Designing a nanobody against a DUF7344 domain

The target is a DUF7344 domain-containing protein from Halobacteriales: MAEGGRGNESPREESLSTDEILEILSNYQRRGVIKHLRDAPGQVHSIDEIINYIKELEQKRYGESPGEDHLLSVLVHVHGPKLEDGGLVDYDIPNREIHYYPNAKVERLLTKIEATVEEFEEE

The starting nanobody, numbered sequentially along its chain rather than by an antibody scheme: DVQLQESGGGLVQAGGSLRLSCAASGSLSSMRAKGWWRQAPGKEREFVARINYKGRIFLADSVKGRFTISIDSAENTLALQMNRLKPEDTAVYYCFAWRSSDYWGQGTQVTVSS

The two are predicted to dock like this:
């Protein structure tokens, strides 16, 4: 059969639903991680820089922070089901890197959530 | 709307084995994450094992080499094979799955006697 001239069939692709995006963004540490990844240049980021950023969030919010080994465990095992299994990041633990895969809807909703959360805290 | 039901908990002597099973009302293969967490008395719930949507397996360091996680797609069940059990493994074990919401089972008690 001659080629149809249509290359329109996309590979089957799993995308995030609105509810999945909201669940990913429901936690302040996950929002902070995504914000840092969004605002930093490049696609590959240091896990150590992300852990230091989370330490700063913890210090600001609670006046103290868990240790780095604890935060790494939380990042991988507590947040992994949302960040990595949601397709936004891949952890490369041996090289201590995080690979970021931007999602336009996630970043747009994060921006709106951040603006609204700041308004709540100023009240 | 996925409902999760654990089974297979019980009392076992140290060094023994148990196999936990989790039946799901919705497709486990469609979940982005599915796995097991546990909670010992007076402690926070802690991660045990998970399988992600790419089939990648994650295990807590404390259970590596002893526990195996698997999915039976035909039966739509998630299993946790626990070998060489220690008293420290005593906890309520929870089946967990995620896609748009977190889904948790009611938990099953595992008690490892010395």
């Amino acid at each position: 059969m001659a080629e149809g001239g249509r290359g329109n069939e996309s590979p089957r692709e799993e995308s995030l639903s609105t509810d999945e995006i909201l669940e990913i963004l429901s936690n302040y540490q996950r929002r902070g991680v995504i914000k840092h990844l969004r605002d930093a240049p490049g696609q590959v980021h240091s896990i150590d820089e992300i852990i230091n950023y989370i330490k700063e969030l913890e210090q600001k919010r609670y006046g103290e922070s868990p240790g780095e080994d604890h935060l790494l465990s939380v990042l991988v095992h507590v947040h992994g089901p949302k960040l990595e299994d949601g397709g936004l990041v891949d952890y490369d633990i041996p090289n201590r890197e995080i690979h970021y895969y931007p999602n336009a809807k996630v970043e747009r909703l994060l921006t709106k959530i951040e603006a609204t959360v700041e308004e709540f805290e100023e009240e | 709307d996925v409902q999760l039901q654990e089974s297979g908990g019980g009392l076992v002597q140290a060094g023994g084995s148990l196999r936990l099973s989790c039946a799901a009302s919705g497709s486990l293969s469609s979940m982005r994450a599915k796995g097991w967490w546990r909670q010992a008395p007076g402690k926070e719930r802690e991660f045990v094992a998970r399988i992600n949507y790419k089939g990648r397996i994650f295990l807590a360091d404390s259970v590596k080499g002893r526990f195996t996680i698997s999915i039976d797609s035909a039966e739509n069940t998630l299993a946790l094979q626990m070998n060489r059990l220690k008293p420290e493994d005593t906890a309520v074990y929870y089946c967990f799955a995620w896609r748009s919401s977190d889904y948790w089972g009611q938990g099953t008690q595992v008690t490892v006697s010395s």

Every structure and binding outcome here is a computational prediction, not a measurement.

Candidate 1. The change is R32H, in CDR1, where the arginine lies against the target's L16, E20 and D85 and forms a salt bridge with E20. The predicted outcome is a strongly destabilized complex, so the parent sequence stays. The variant finds no reliable binding position. Histidine is shorter and mostly uncharged, so it probably cannot maintain the bridge.

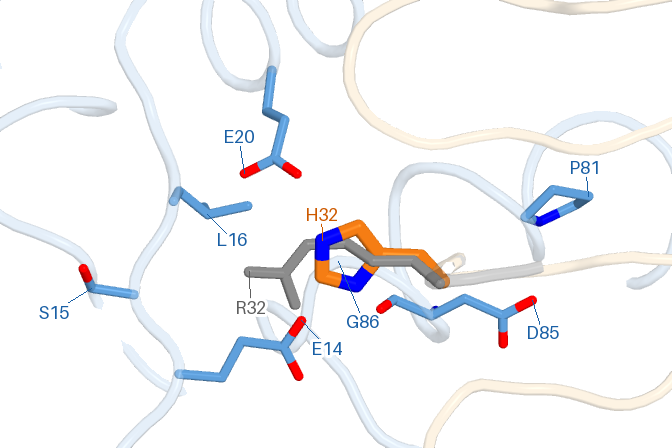
R32H overlaid on the parent's pose near L16, E20 and D85, with the old side chain gray, the new one orange and target residues blue. In every panel, a dashed line is a polar contact in that particular model; the discussion ignores those that don't recur across predictions.

Candidate 2. N52Y replaces a CDR2 asparagine that touches and hydrogen-bonds to the target's D85. Compared with the parent sequence, it is predicted to reduce affinity sharply, and it is dropped. Its placement on the target is uncertain. A bulky ring likely does not fit where a small amide meets the carboxylate.

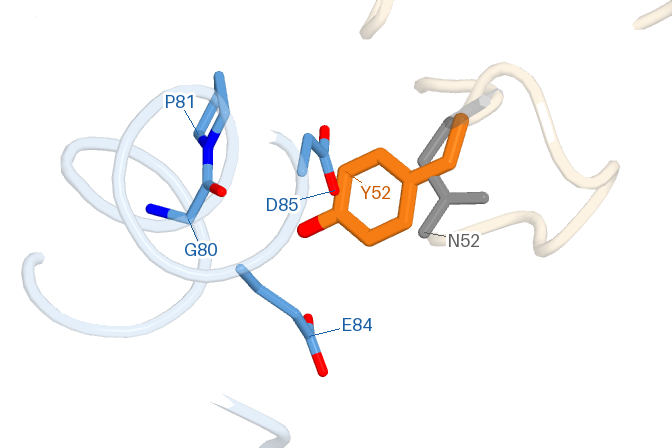
N52Y overlaid on the parent's pose, with target residues P81, E84 and D85.

Candidate 3. W98V alters a CDR3 tryptophan that spreads across the target's E23, I24, P81, K82 and G86. Applied to this binder, it is predicted to be highly detrimental to binding and is not kept. No convincing complex emerges. Valine is hydrophobic too, but presumably far too small to span both helical segments that the indole covers.

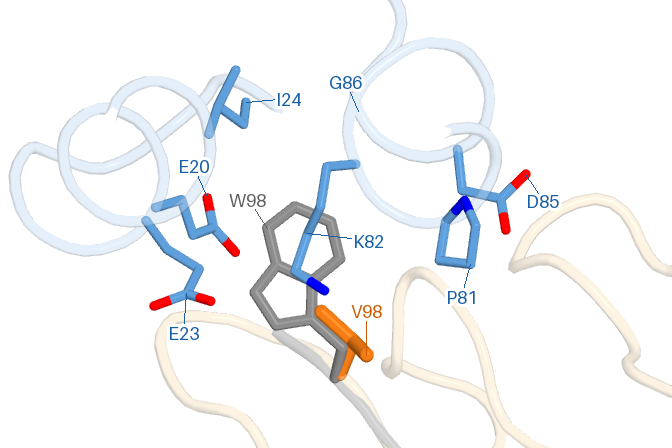
W98V overlaid on the parent's pose, with target residues E23, I24, P81 and K82.

Candidate 4. F96L changes a CDR3 phenylalanine that only grazes the target's P81 and K82. The modelled result is a less stable complex, and the parent stands. The binding position becomes uncertain, which such light contacts do not explain. The ring may support the binder's own loop, including W98.

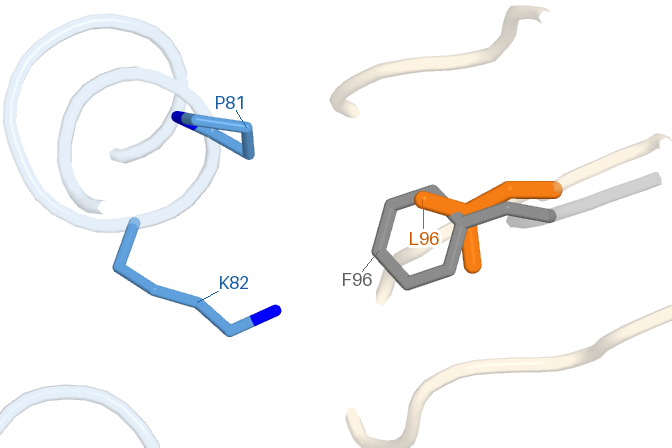
F96L beside target residues P81 and K82.

Candidate 5. F96M puts methionine in place of the same ring at the edge of the target's P81 and K82. Relative to the parent, it is predicted to lower affinity greatly and is discarded. Again there is no dependable pose. Since neither aliphatic replacement serves, the flat, rigid shape of phenylalanine may matter more than hydrophobicity alone.

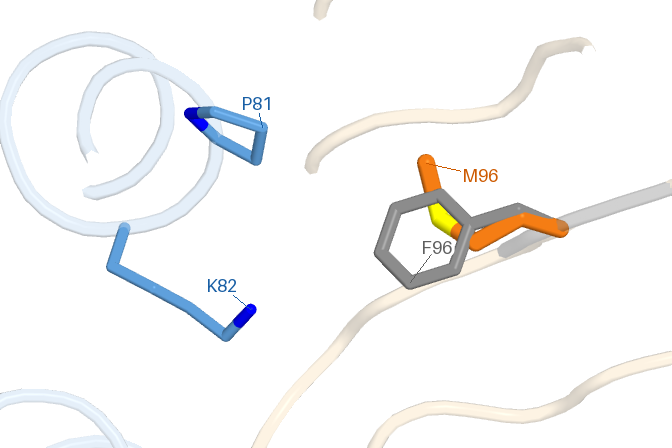
F96M overlaid on the parent's pose, with target residues P81 and K82.

Candidate 6. R99T removes a CDR3 arginine that rests on the target's E20 and forms salt bridges with E14 and E20. In this binder, it is predicted to be roughly neutral for binding, so the parent is retained. Threonine only brushes E20, and the binder's S100 leaves target D19. Meanwhile, binder R32 gains a hydrogen bond to the backbone of target D85, and binder Y53 reaches target R12. These gains may offset the losses, or the original bridges may contribute little.

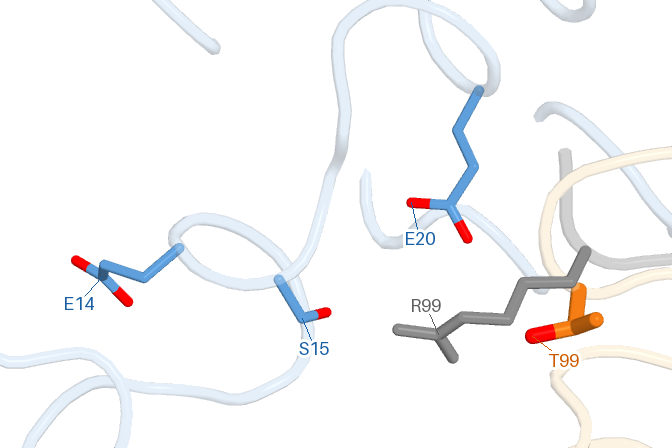
R99T with target residues E14, S15 and E20.

Candidate 7. A33S adds a hydroxyl to a CDR1 alanine that sits against the target's P81 and D85. The computed outcome is a much more stable complex, and this becomes the parent sequence. Serine keeps that packing and adds a hydrogen bond to D85. Elsewhere, binder F96 settles onto target P81, while binder R99 and S100 lose their packing on target E20 and D19, respectively. The likely benefit is a polar partner for the carboxylate with very little added bulk.

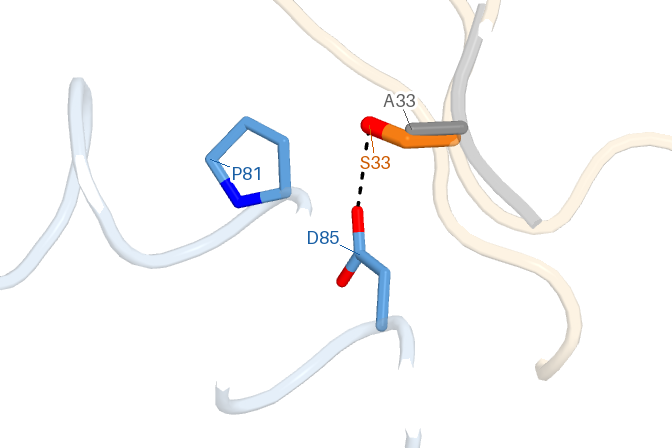
A33S with target residues P81 and D85.

Candidate 8. K54R exchanges one positive residue for another in CDR2, where lysine forms a salt bridge with the target's D90. Compared with the new parent, it is predicted to reduce affinity and is set aside. Arginine makes the same bridge, so the contacts do not account for the decline. Its broader tip may simply fit less comfortably.

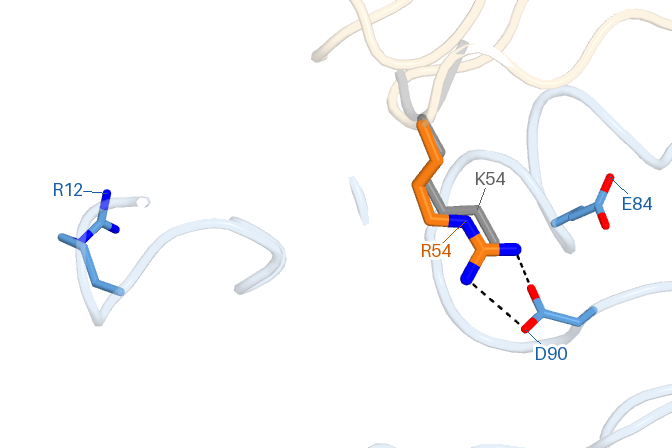
K54R with target residues R12, E84 and D90.

Candidate 9. Y53W enlarges a CDR2 aromatic residue that leans on the target's D85. Applied to the parent, it is predicted to be detrimental to binding and is not adopted. Tryptophan packs against target R12 and D85 and hydrogen-bonds to the D85 backbone, but binder R32 loses the hydrogen bond it makes in the parent to the backbone of target E14. The larger ring may disturb its neighbor, illustrating that extra local contacts can carry a cost nearby.

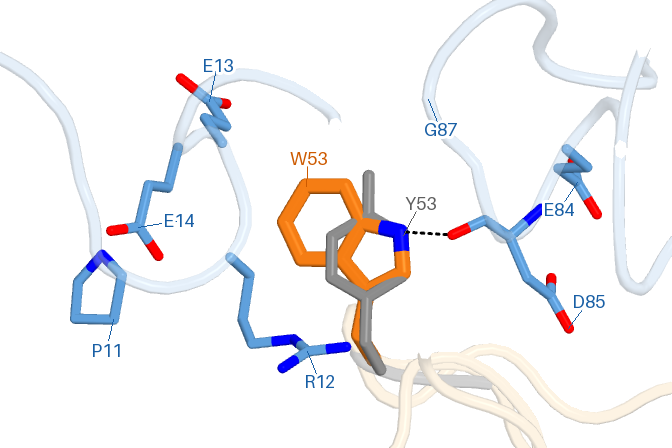
Y53W with target residues R12, E14 and D85.

Candidate 10. K54N replaces the lysine paired with the target's D90 by a short, neutral amide. The predicted outcome is severe destabilization of the complex, and the lysine stays. The variant cannot be placed with confidence. Losing both charge and reach probably explains why it fares worse than arginine, which preserves the bridge.

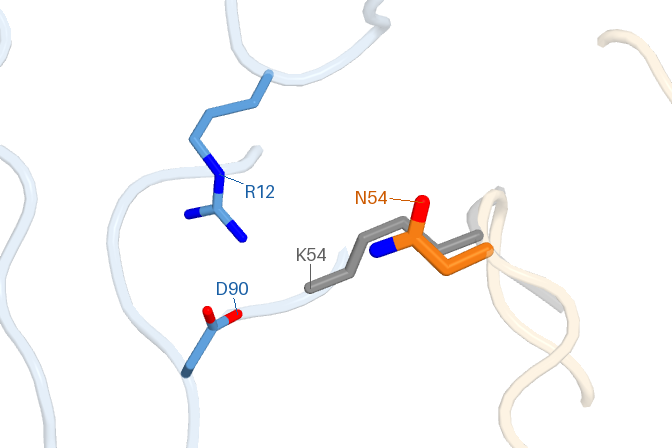
K54N with target residues R12 and D90.

Candidate 11. Y53Q swaps the ring lying on the target's D85 for a flexible polar side chain. Against the parent sequence, it is predicted to weaken affinity greatly and is rejected. No well-defined pose results. Glutamine can make hydrogen bonds, but it lacks the broad face that probably makes tyrosine useful here.

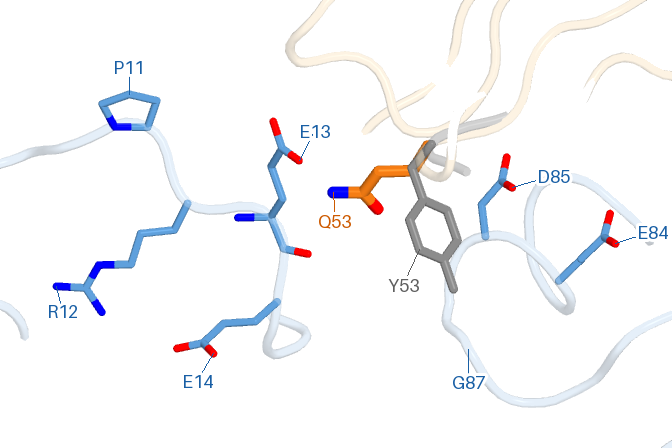
Y53Q with target residues R12, E84 and D85.

Candidate 12. Y53S keeps a hydroxyl but removes the ring that contacts the target's D85. For this binder, it is predicted to be very harmful to binding, so the parent is unchanged. The pose is again unreliable. Together, the replacements suggest that this position needs an aromatic ring, with tyrosine fitting better than the larger tryptophan.

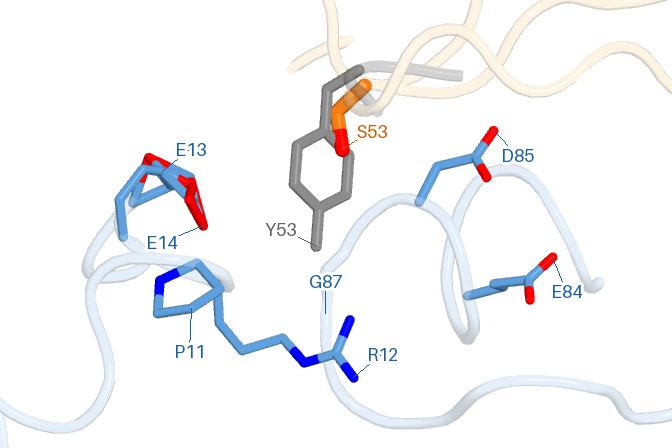
Y53S overlaid on the parent's pose, with target residues R12, E84 and D85.

Candidate 13. R56D reverses the charge of a CDR2 arginine that forms a salt bridge with the target's E84 and a hydrogen bond to its Y91 backbone. The modelled outcome is a destabilized complex, and the change is dropped. Aspartate makes no lasting contact with the target, and binder F96 loses its packing on target P81. A short acid likely cannot reach the backbone and is repelled by E84.

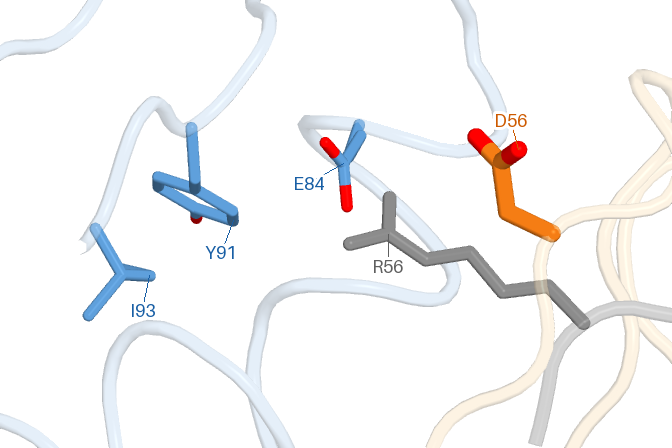
R56D with target residues E84, Y91 and I93.

Candidate 14. R32K keeps the charge of an arginine that, in the current parent, packs on the target's E20 and D85, forms a salt bridge with E20 and hydrogen-bonds to the E14 backbone. Compared with that parent, it is predicted to reduce affinity drastically and is not kept. No trustworthy pose is found. Charge alone seems insufficient, perhaps because arginine's flat guanidinium group can engage several partners at once.

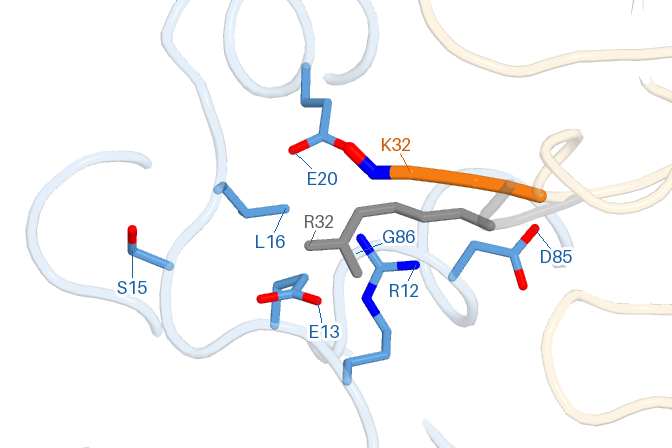
R32K with target residues L16, E20 and D85.

Candidate 15. R50L replaces a CDR2 arginine that lies over the target's G80 and P81, hydrogen-bonds to the V76 backbone and forms salt bridges with E84 and D85. Applied here, it is predicted to be highly detrimental to binding, and the arginine remains. The variant has no settled position. Leucine could offer some packing, but would presumably leave the acids and backbone without their polar partner.

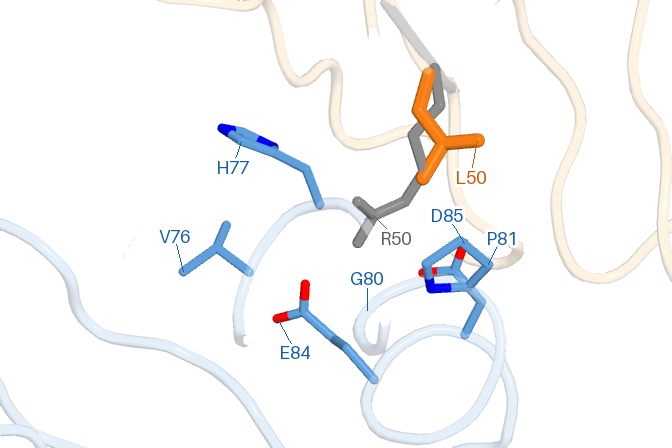
R50L overlaid on the parent's pose, with target residues V76, P81, E84 and D85.

Candidate 16. R32Y puts an aromatic ring in place of the arginine contacting the target's E14, E20 and D85. The computed outcome is a far less stable complex, so the parent stands. The binding position is once more uncertain. With histidine, lysine and tyrosine all faring poorly, the site appears to need arginine's combination of length, charge and hydrogen-bonding geometry.

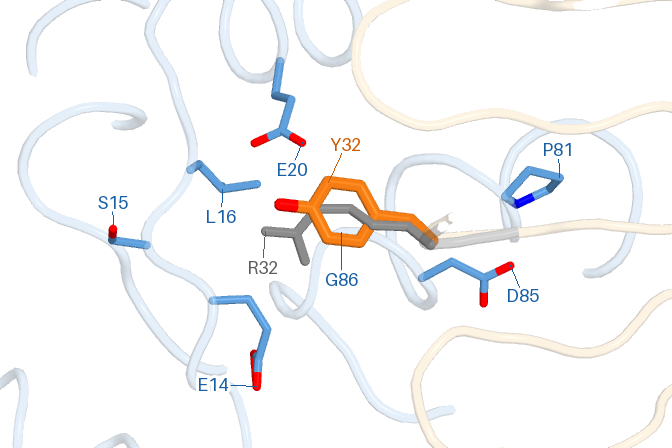
R32Y overlaid on the parent's pose, with target residues E14, E20 and D85.

Candidate 17. F58Y adds a hydroxyl to a CDR2 phenylalanine resting on the target's V76 and E84. Compared with the parent sequence, it is predicted to enhance affinity, and it is carried forward alongside A33S. Tyrosine retains that packing, extends it to target H77 and hydrogen-bonds to E84. Binder R50 also gains a hydrogen bond to the backbone of target G80. The gain plausibly comes from giving an acid a new donor while preserving the ring.

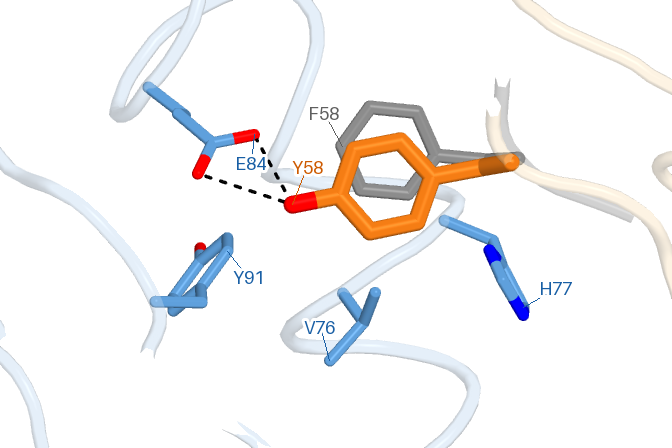
F58Y with target residues V76, H77 and E84.

Candidate 18. S33G removes the serine side chain that touches the target's P81 and D85 and hydrogen-bonds to D85. Applied to the updated parent, it is predicted to impair binding severely and is discarded. Glycine holds D85 only through a backbone hydrogen bond. Binder R32 and W37 lose their packing on target E20 and V78, respectively, and binder R50 loses its bond to the G80 backbone. The missing side chain and added flexibility probably loosen the surrounding interface.

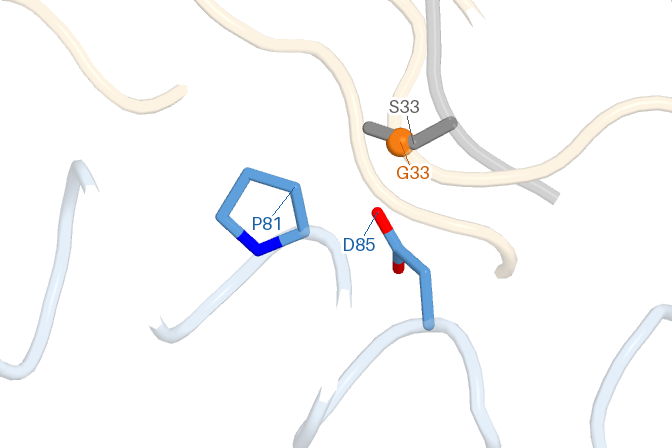
S33G with target residues P81 and D85.

The best design is candidate 17, A33S/F58Y, with a confidently modelled interface and far better predicted binding than the start: DVQLQESGGGLVQAGGSLRLSCAASGSLSSMRSKGWWRQAPGKEREFVARINYKGRIYLADSVKGRFTISIDSAENTLALQMNRLKPEDTAVYYCFAWRSSDYWGQGTQVTVSS

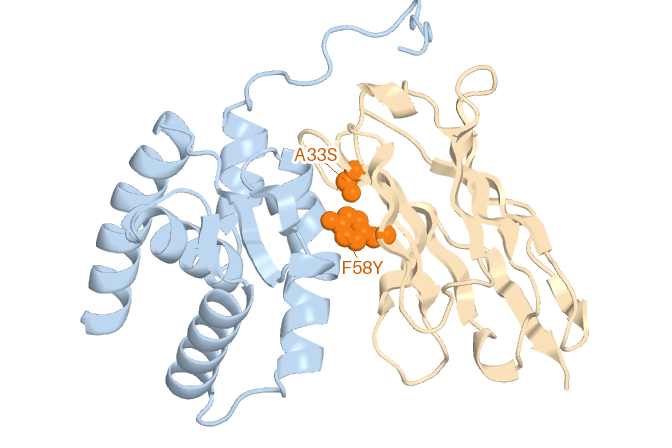
The whole final complex, with the target pale blue, the binder pale orange and the changed side chains S33 and Y58 as orange spheres.

The predictions favor a binder that surrounds the target's helical stretch from V76 to G86 with well-placed hydrogen-bond donors, especially at E84 and D85. On the binder, that means a small serine at 33, a compact asparagine at 52, arginines at 50 and 56, and tyrosine at 58. On the flanks, they favor binder R32 facing target E20 and binder K54 facing target D90, whereas the salt bridges of binder R99 appear dispensable.

Aromatic residues supply much of the modelled packing: binder W98 spans the target's I24 and P81 region, Y53 covers target D85, and F96 may provide support. The framework's W37 and F47 meet target V78 and H77, though neither is varied here.

The predictions disfavor removing these rings, adding bulk at binder positions 52 and 53, placing glycine at 33 or an acid at 56, and assuming that lysine and arginine are interchangeable. Both favored changes preserve existing packing and add a hydroxyl beside a target carboxylate.